Target: Putative glutaredoxin-like protein NrdH, from Mycoplasmatota; its residues are written without a prefix: MSVIMITKDNCPQCNKLKMFLKLALNNKYEKDILIVNRETNTKEYEELTSKYQVLTLPAMIAGDEVLTKTEPSNVVNFLEKHIGKK
Starting binder, an antibody Fv with heavy chain (H:) and light chain (L:), each numbered sequentially from 1: VH: QVQLPESGPRLVKPSETLSLTCSVSGESISNSNYFWTWIRQHPGKGLEWIGNIDHSGSTYYSPSLKTRLTISIDTSKNQFYLRLNSATAADTAVYYCARGPARKYKGSNVFLGMDVWGQGTTVTVSS VL: DIVMTQSPLSLPVTPGEPASISCRSSQSLVTSDEVQLLDWYLQKPGQSPQLLIYLGFIPASGVPDRFSGSGSGTYFTLKISRVEAEDVGVYYCMQSLQSPYTFGQGTKVEIK

Predicted complex (target, then binder):
């Protein structure tokens, strides 16, 4: 439990990532992922995107590592590395 | 891992019933997360969806076959079945069974593709 | 019934080069929740079909990264970034938006 997903509203790629996590992965990582949305978590969003130099959305953060290429295989590898296989 | 061998008679006479069995191993057919599907492929042609069945016995049939078609499930044997009555030469095909994951999403089932297929069995309808 | 039309029907390829297959549907395959109910399958010579892509863009387990799916609405594309010899076979798109589920007519990919 320590993966942060950075999102914003009106973001087609963010919606694709959410759909992948919910449908393809059957929500199995739901409790391991904290969503920080630009519009609803503005302060946290600004702090995290500045700290980790996040330039594109969506992004996933675990420890010191940032994932910005959020294609399905990259997301699975990232979650398995930082959370584990489920 | 999960395997879905098809079995049944390879030769069926016209007007008789085409009957096939899909034997599921490595997974319980009672799993509510899956649809169990029949597909066929006519000689030299593409793929045709026949129908599917879920763990509760609910069926979905191709309208072109519906009047002759029964798909059933036996959870105690971990098998599901295809029966196609009144066979004709047009039913000659390779028959596949397949498993497809599904998810409920806002009250409807979202089908996630057929991720496991049997090896196929050829059925010839000829006198 | 939703009609699925593939193009091209035959696609000769050279190993190492990219390839692209398109699939058009007679109506939108995207739900109001932005779910794309479009699959891609490969049937290698003498084998059963195998799932490559589902929900329009998600690779199935074990599918190499060179395969990708894109598109929306009524137009979908499967791309192979660098064709390998084992990629030969017939590619099918399929819709699962509504019964009867329907396949495209297939695209035969073969080495030039």
């Amino acid at each position: 439990m320590s993966v942060i997903m950075i999102t914003k509203d009106n973001c087609p790629q963010c919606n694709k990532l959410k759909m992948f996590l919910k449908l393809a992965l059957n929500n199995k990582y739901e409790k391991d992922i904290l969503i920080v949305n630009r519009e609803t978590n503005t302060k946290e969003y600004e702090e995290l995107t500045s700290k980790y130099q996040v330039l594109t959305l969506p992004a996933m953060i675990a420890g010191d590592e940032v994932l910005t290429k959020t294609e399905p295989s990259n997301v699975v590898n990232f979650l398995e590395k930082h959370i584990g296989k489920k | 891992q999960v395997q879905l061998p098809e079995s049944g008679p390879r030769l069926v006479k016209p007007s008789e019933t085409l009957s096939l069995t899909c034997s599921v191993s490595g997974e319980s057919i009672s799993n509510s997360n899956y649809f169990w599907t029949w597909i066929r492929q006519h000689p030299g042609k593409g793929l045709e969806w026949i129908g599917n069945i879920d763990h509760s016995g609910s069926t979905y049939y191709s309208p072109s076959l519906k009047t002759r078609l029964t798909i059933s499930i036996d959870t105690s044997k971990n098998q599901f079945y295809l029966r196609l009555n009144s066979a004709t030469a047009a039913d000659t095909a390779v028959y596949y069974c397949a498993r497809g994951p599904a998810r409920k999403y806002k009250g409807s089932n979202v089908f996630l593709g057929m991720d496991v297929w049997g090896q196929g069995t050829t059925v010839t309808v000829s006198s | 019934d939703i009609v699925m039309t593939q193009s091209p029907l035959s696609l000769p390829v050279t190993p190492g080069e990219p390839a692209s297959i398109s699939c058009r549907s007679s109506q939108s395959l995207v739900t109001s929740d932005e779910v794309q109910l479009l699959d891609w399958y490969l049937q290698k010579p003498g084998q059963s079909p195998q799932l490559l892509i589902y929900l329009g863009f998600i690779p199935a387990s074990g599918v190499p990264d060179r395969f990708s799916g894109s598109g929306s609405g009524t137009y979908f594309t499967l791309k192979i970034s660098r064709v390998e010899a084992e990629d030969v076979g017939v590619y099918y798109c399929m819709q699962s938006l509504q019964s009867p589920y329907t396949f495209g007519q297939g695209t035969k990919v073969e080495i030039k």

No binding was measured for anything described here; every structure and every effect is a computed prediction.

## Step 1: H:H55Y and L:A60L

After H:H55Y and L:A60L, the binder is predicted to show parity in affinity with the starting design, which stays the current lead. H:55 is in CDR-H2 and L:60 in CDR-L2, and neither has a steady contact with the target before or after the edits. The one recorded change is elsewhere: L:V35, in CDR-L1, no longer packs against target L23. Larger side chains at these two positions probably find no target surface to use.

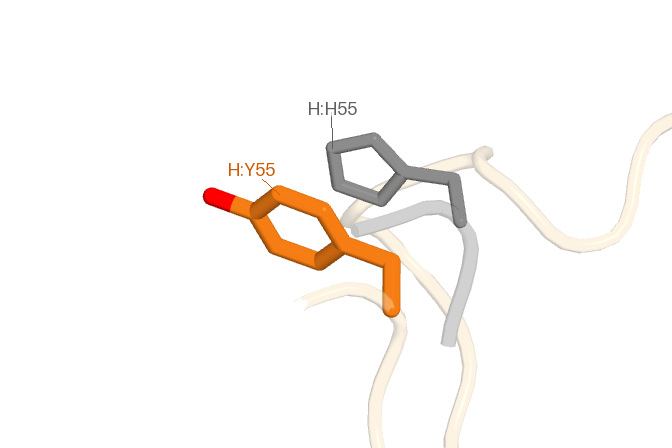
H:H55Y, with the old side chain in gray and the new one in orange; no target residue is close enough to be drawn. Only one of the repeated predictions is pictured each time, with dashes for its possible hydrogen bonds; the description keeps to bonds found in a majority of the models.

## Step 2: L:Y54P and L:F57M

Swap in L:Y54P and L:F57M and the binder ends up much weaker, by prediction, so the current lead stands. In the lead, L:Y54, a framework residue, packs against target A24, while L:F57 in CDR-L2 lies against target K16 and M19. The variant can't be placed reliably on the target, so there are no new contacts to compare. Both edits remove an aromatic ring from the interface, which may be the common problem, but their separate shares are unknown.

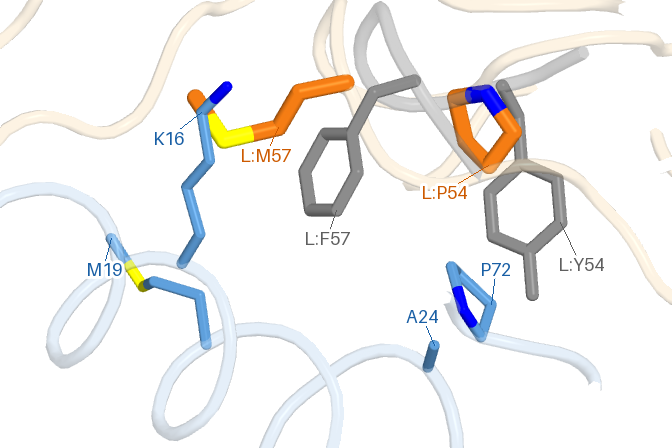
L:Y54P and L:F57M, shown with target K16, M19, A24 and P72.

## Step 3: H:R103I, L:F57Y and L:I58E

Next to the current lead, the variant with H:R103I, L:F57Y and L:I58E is predicted to bind the target far worse, and none of the three is kept. H:R103, in CDR-H3, hydrogen-bonds to the backbone of target L23 and to target N26, and also packs against both residues. Isoleucine can't make those side-chain hydrogen bonds. In CDR-L2, L:I58 sits against target F20, A24 and P72, a greasy patch where glutamate's charge is likely unwelcome. The model gives no dependable pose for the variant, and the edits can't be separated.

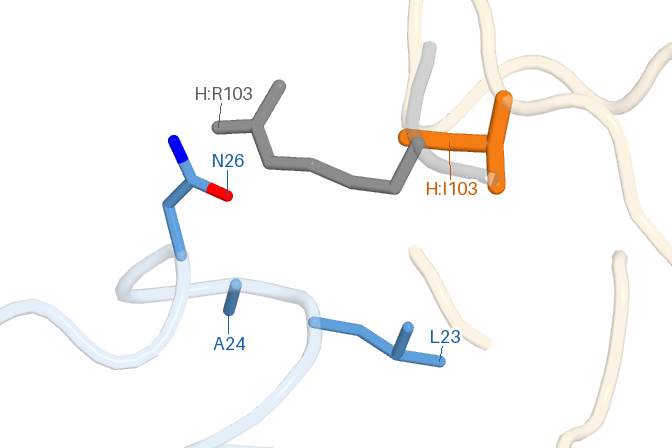
H:R103I laid onto the earlier design's pose, with target L23, A24 and N26.

## Step 4: H:R103I, L:E34S and L:L55T

With H:R103I, L:E34S and L:L55T introduced, the predicted affinity of the binder for the target falls sharply, and the current lead is unchanged. The arginine's hydrogen bonds to target L23 and N26 are again at stake. In CDR-L1, L:E34 hydrogen-bonds to target N15; in CDR-L2, L:L55 packs against target L23. Serine is shorter than glutamate and threonine more polar than leucine, so each edit plausibly weakens its own contact. Without a trustworthy pose, that remains an inference about the trio as a whole.

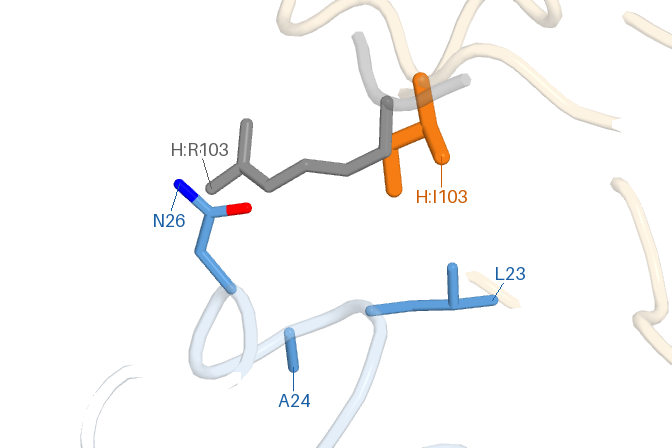
H:R103I laid onto the earlier design's pose, with target L23, A24 and N26.

## Step 5: H:L112V and L:F57M

With H:L112V and L:F57M, the hold of the binder on the target is predicted to loosen, plainly though not drastically. The lead keeps its place. H:L112, in CDR-H3, only grazes target L23, whereas L:F57 packs on target K16 and M19. Valine is smaller than leucine, and methionine lacks phenylalanine's ring, so both edits could cost contact. The modelled pose is too uncertain to show which matters more.

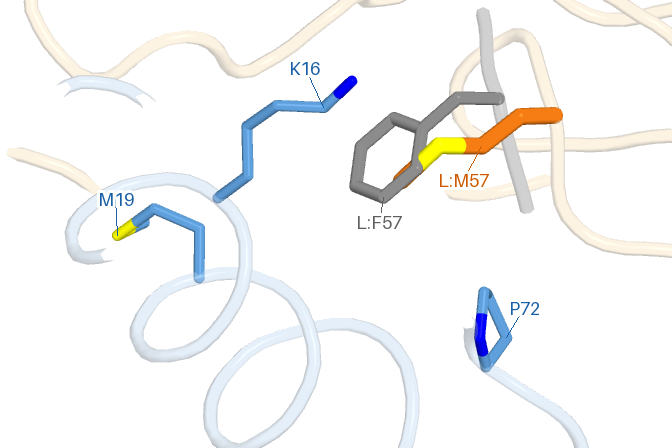
L:F57M, shown with target K16, M19 and P72.

## Step 6: H:R103N and H:V110H

H:R103N and H:V110H together: predicted binding deteriorates severely versus the current lead, and neither edit is carried forward. Asparagine is polar, but it is shorter than arginine and uncharged, so it may not reach the partners H:R103 has at target L23 and N26. H:V110, also in CDR-H3, makes only slight contact with target L23, and histidine puts a more polar group there. No reliable pose is available to divide the loss between them.

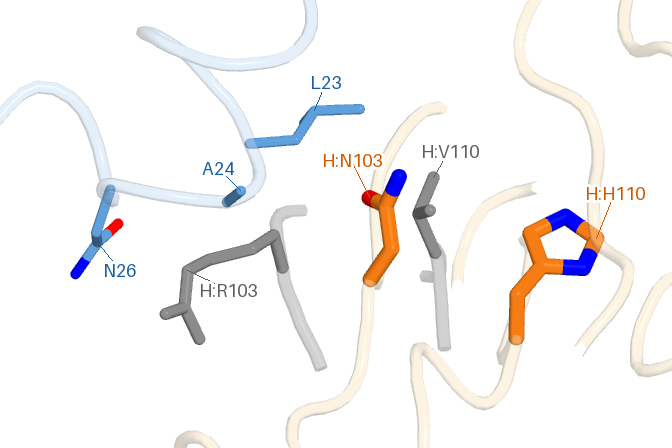
H:R103N and H:V110H laid onto the earlier design's pose, with target L23, A24 and N26.

## Step 7: H:Y105F, L:F57W and L:S99I

After H:Y105F, L:F57W and L:S99I, the binder is predicted to show a large gain in affinity over the current lead, and all three edits are carried forward. In CDR-H3, H:Y105 packs only on target K22; H:F105 covers target M19, K22 and L23. In CDR-L2, L:W57 keeps the contact with target K16 and trades M19 for target F20 and P72. L:E34 also comes to rest against target P12. L:S99I, in CDR-L3, has no steady target contact. Greater aromatic and nonpolar contact is a likely reason for the gain, though the three edits arrive together.

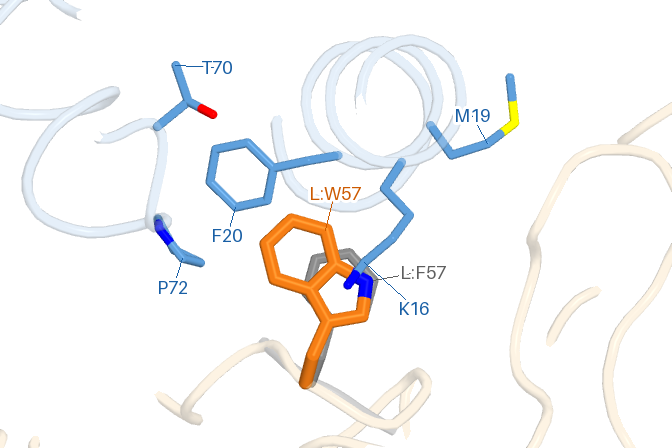
L:F57W, shown with target K16, M19, F20, T70 and P72.

## Step 8: L:D33E and L:Y54W

Swap in L:D33E and L:Y54W and the binder ends up far weaker, by prediction; the step 7 design remains the current lead. L:W54 still packs against target A24, just as tyrosine does. L:D33, in CDR-L1, lies at the edge of target N15 and M19, and glutamate there touches only M19 lightly. Neighboring L:E34 loses its packing on target P12 and N15, while H:N33 gains a hydrogen bond to target N26. The longer acid at L:33 may disturb L:E34, but the pair of edits leaves this open.

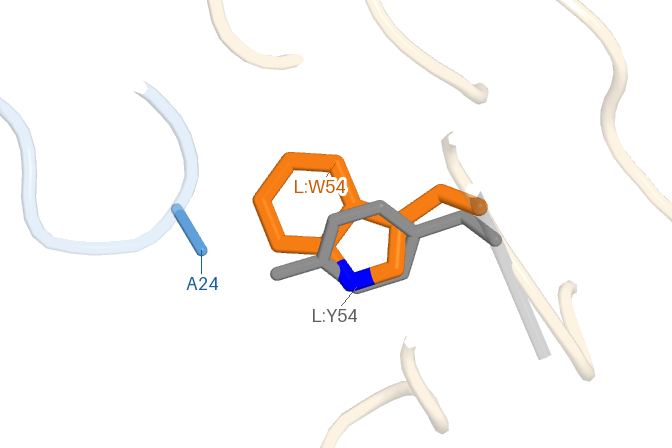
L:Y54W, shown with target A24.

## Step 9: L:D33S and L:L55Y

Next to the current lead, the variant with L:D33S and L:L55Y is predicted to bind the target much worse, and it is set aside. Serine removes the negative charge near target N15 and M19. Tyrosine replaces a compact nonpolar side chain that packs on target L23, and its bulk may not fit there. The complex is not modelled with confidence, so neither edit can be singled out.

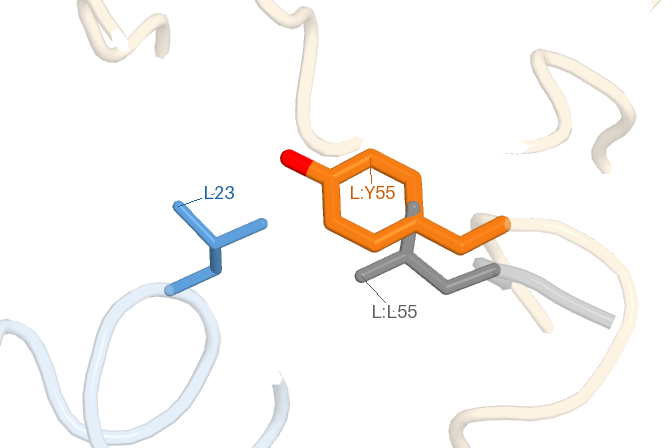
L:L55Y, shown with target L23.

## Step 10: H:F35W and L:I58V

With H:F35W and L:I58V introduced, the predicted affinity of the binder for the target rises plainly, and both edits join the current lead. H:35, in CDR-H1, has no steady target contact with either side chain. L:V58 packs on target F20 and P72, exactly as L:I58 does in the step 7 design. L:L55 even loses its packing on target L23. The contacts therefore don't explain the gain, nor do they show which edit supplies it.

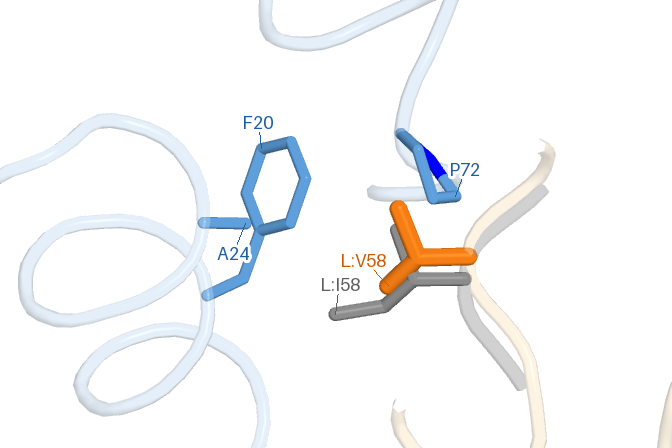
L:I58V, shown with target F20, A24 and P72.

## Step 11: H:R103Q and L:V58I

With H:R103Q and L:V58I, the hold of the binder on the target is predicted to loosen greatly, and the lead is unchanged. H:Q103 retains hydrogen bonds to the backbone of target L23 and to target N26, but no longer packs on N26. L:I58 packs on target F20 and A24 instead of F20 and P72. Other contacts shift too: H:F105 leaves target M19, and L:V35 leaves target L23. Glutamine is shorter than arginine and carries no charge, so hydrogen bonding alone may not replace what arginine provides.

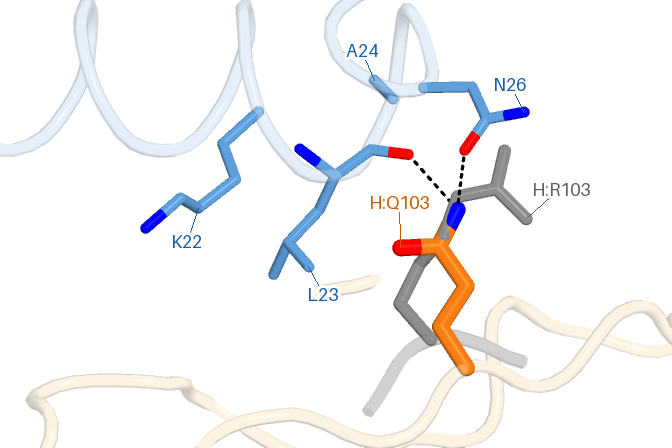
H:R103Q, shown with target K22, L23, A24 and N26.

## Step 12: H:R103I, H:F105Y and L:W57Y

H:R103I, H:F105Y and L:W57Y together: predicted binding deteriorates heavily versus the current lead, so none is kept. H:I103 still packs on target L23 but has lost every hydrogen bond. H:Y105 keeps target M19 and K22 and gives up L23. L:Y57 gains a hydrogen bond to the backbone of target K16, yet loses the tryptophan's packing on target F20 and E71. One new polar contact apparently doesn't offset the rest, though the edits are not tested apart.

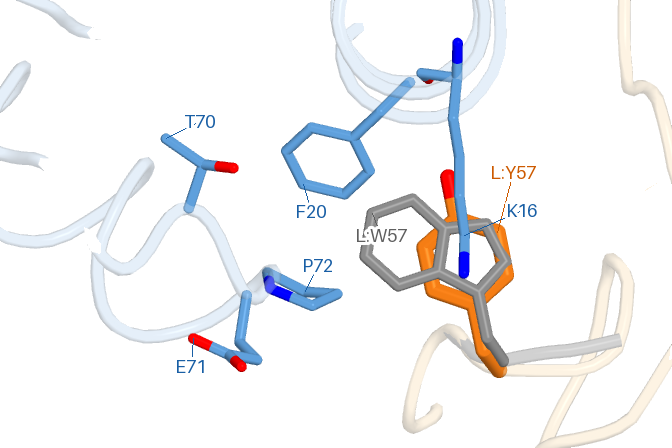
L:W57Y, shown with target K16, F20, T70, E71 and P72.

## Step 13: H:R103L, H:F105D and H:M114I

After H:R103L, H:F105D and H:M114I, the binder is predicted to show a large loss in affinity relative to the current lead, which stays in place. Leucine can't form the arginine's hydrogen bonds to target L23 and N26. Aspartate swaps an aromatic ring that packs on target M19, K22 and L23 for a small charged group, poorly suited to the nonpolar part of that surface. H:M114, also in CDR-H3, has no steady target contact in the lead. The variant's pose is unreliable, so the shares stay unresolved.

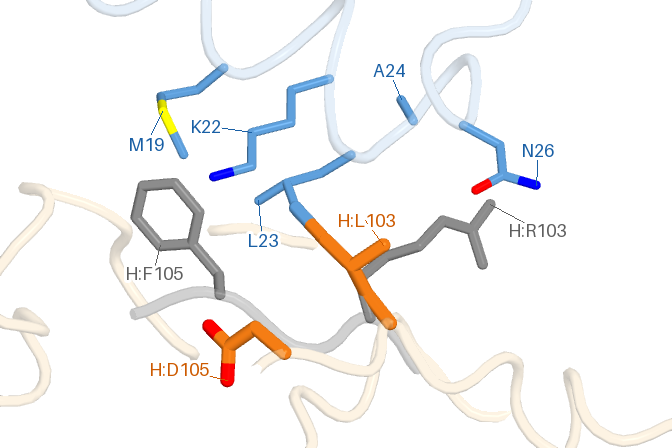
H:R103L and H:F105D, shown with target M19, K22, L23, A24 and N26.

## Step 14: L:Y54I and L:W57S

Swap in L:Y54I and L:W57S and the binder ends up much weaker, by prediction, and the lead stands. L:Y54 packs on target A24, and L:W57 spans target K16, F20, E71 and P72. Serine is far too small to cover the tryptophan's area, a likely source of loss. Isoleucine is nonpolar but has no ring. Again the model offers no firm pose, and the two effects remain entangled.

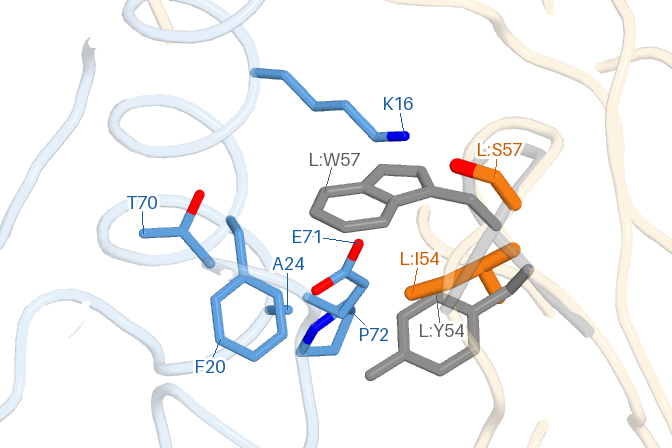
L:Y54I and L:W57S, shown with target K16, F20, A24, T70, E71 and P72.

## Step 15: H:V110P, L:D33R and L:P59I

Next to the current lead, the variant with H:V110P, L:D33R and L:P59I is predicted to bind the target far worse, and no edit is carried forward. H:V110 lightly touches target L23, L:D33 lightly touches target N15 and M19, and L:P59, in CDR-L2, packs on target P72. L:D33R reverses a charge on a side of the interface that includes target K16, so repulsion may contribute. With no dependable pose, the other two edits can't be ruled out as causes.

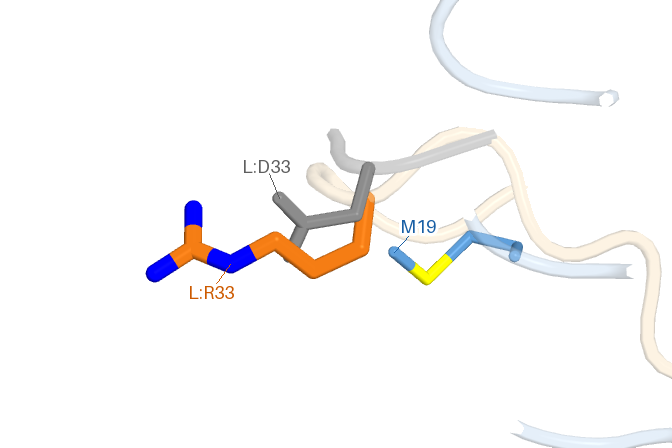
L:D33R laid onto the earlier design's pose, with target M19.

## Step 16: L:D33V and L:E34Y

With L:D33V and L:E34Y introduced, the predicted affinity of the binder for the target falls steeply, and the lead is retained. L:V33 packs more firmly on target M19 than aspartate does. L:Y34, however, keeps only target N15, where L:E34 also packs on P12 and K16. Two negative charges disappear close to the positively charged K16, which plausibly outweighs the added nonpolar contact.

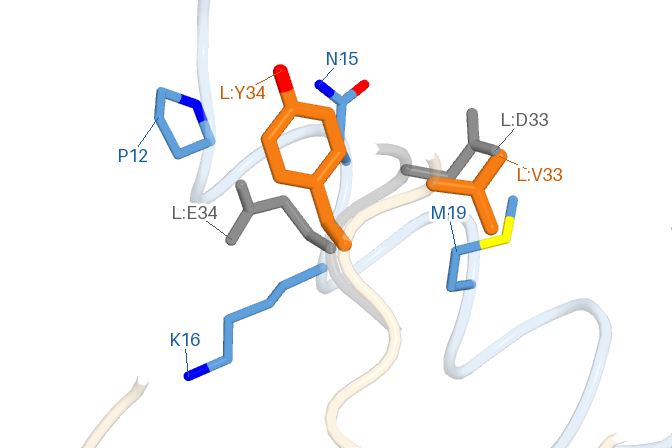
L:D33V and L:E34Y, shown with target P12, N15, K16 and M19.

## Step 17: H:L112V and L:L55I

With H:L112V and L:L55I, the hold of the binder on the target is predicted to loosen markedly, and neither edit is kept. In the lead, H:L112 packs on target L23; the smaller valine only brushes it. L:L55 lightly touches target L23 and A24, and isoleucine reaches only L23. H:R103 also loses its hydrogen bond to target N26, while L:E34 gains one to target N15. Thinner nonpolar contact around L23 is a reasonable explanation, shared between the two edits.

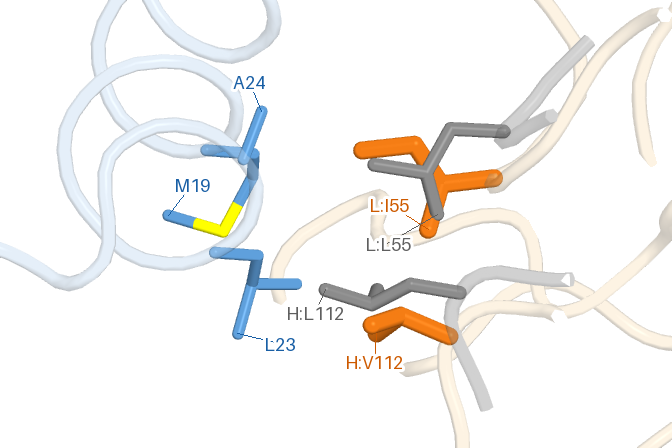
H:L112V and L:L55I, shown with target M19, L23 and A24.

## The final design

The best design overall is the step 10 variant, predicted to bind far better than the start. It carries H:F35W, H:Y105F, L:F57W, L:I58V and L:S99I.

Final binder, heavy and light chains: VH: QVQLPESGPRLVKPSETLSLTCSVSGESISNSNYWWTWIRQHPGKGLEWIGNIDHSGSTYYSPSLKTRLTISIDTSKNQFYLRLNSATAADTAVYYCARGPARKFKGSNVFLGMDVWGQGTTVTVSS VL: DIVMTQSPLSLPVTPGEPASISCRSSQSLVTSDEVQLLDWYLQKPGQSPQLLIYLGWVPASGVPDRFSGSGSGTYFTLKISRVEAEDVGVYYCMQSLQIPYTFGQGTKVEIK

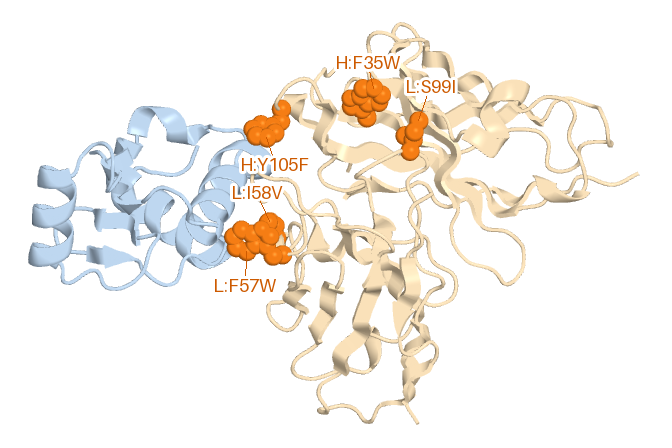
The whole final complex, with the target in pale blue, the binder in pale orange, and the side chains that differ from the start as orange spheres.

## What this target wants from a binder

The predictions favor a binder that covers the nonpolar surface around target M19, F20, L23, A24 and P72 while answering the polar and charged groups beside it.

At H:103, they favor keeping arginine. Isoleucine, asparagine, glutamine and leucine all appear in much weaker variants, though always with other edits. At H:105, phenylalanine is the best supported choice, and aspartate looks unsuitable. At L:57, a large aromatic, tryptophan above all, suits the stretch from K16 to P72; methionine, tyrosine and serine appear only in losing combinations.

L:58 seems to want a small nonpolar side chain such as valine or isoleucine, not a charge. Leucine is the safer choice at L:55 and H:112, as is tyrosine at L:54, where even a tryptophan that keeps the A24 contact comes with a large loss. Near N15 and K16, the predictions favor leaving the acids L:D33 and L:E34 alone.

Most of these lessons rest on edits made together, so they are leanings, not isolated effects. The gains that came with H:F35W and L:S99I, neither of which steadily touches the target, are also a reminder that contacts don't account for everything.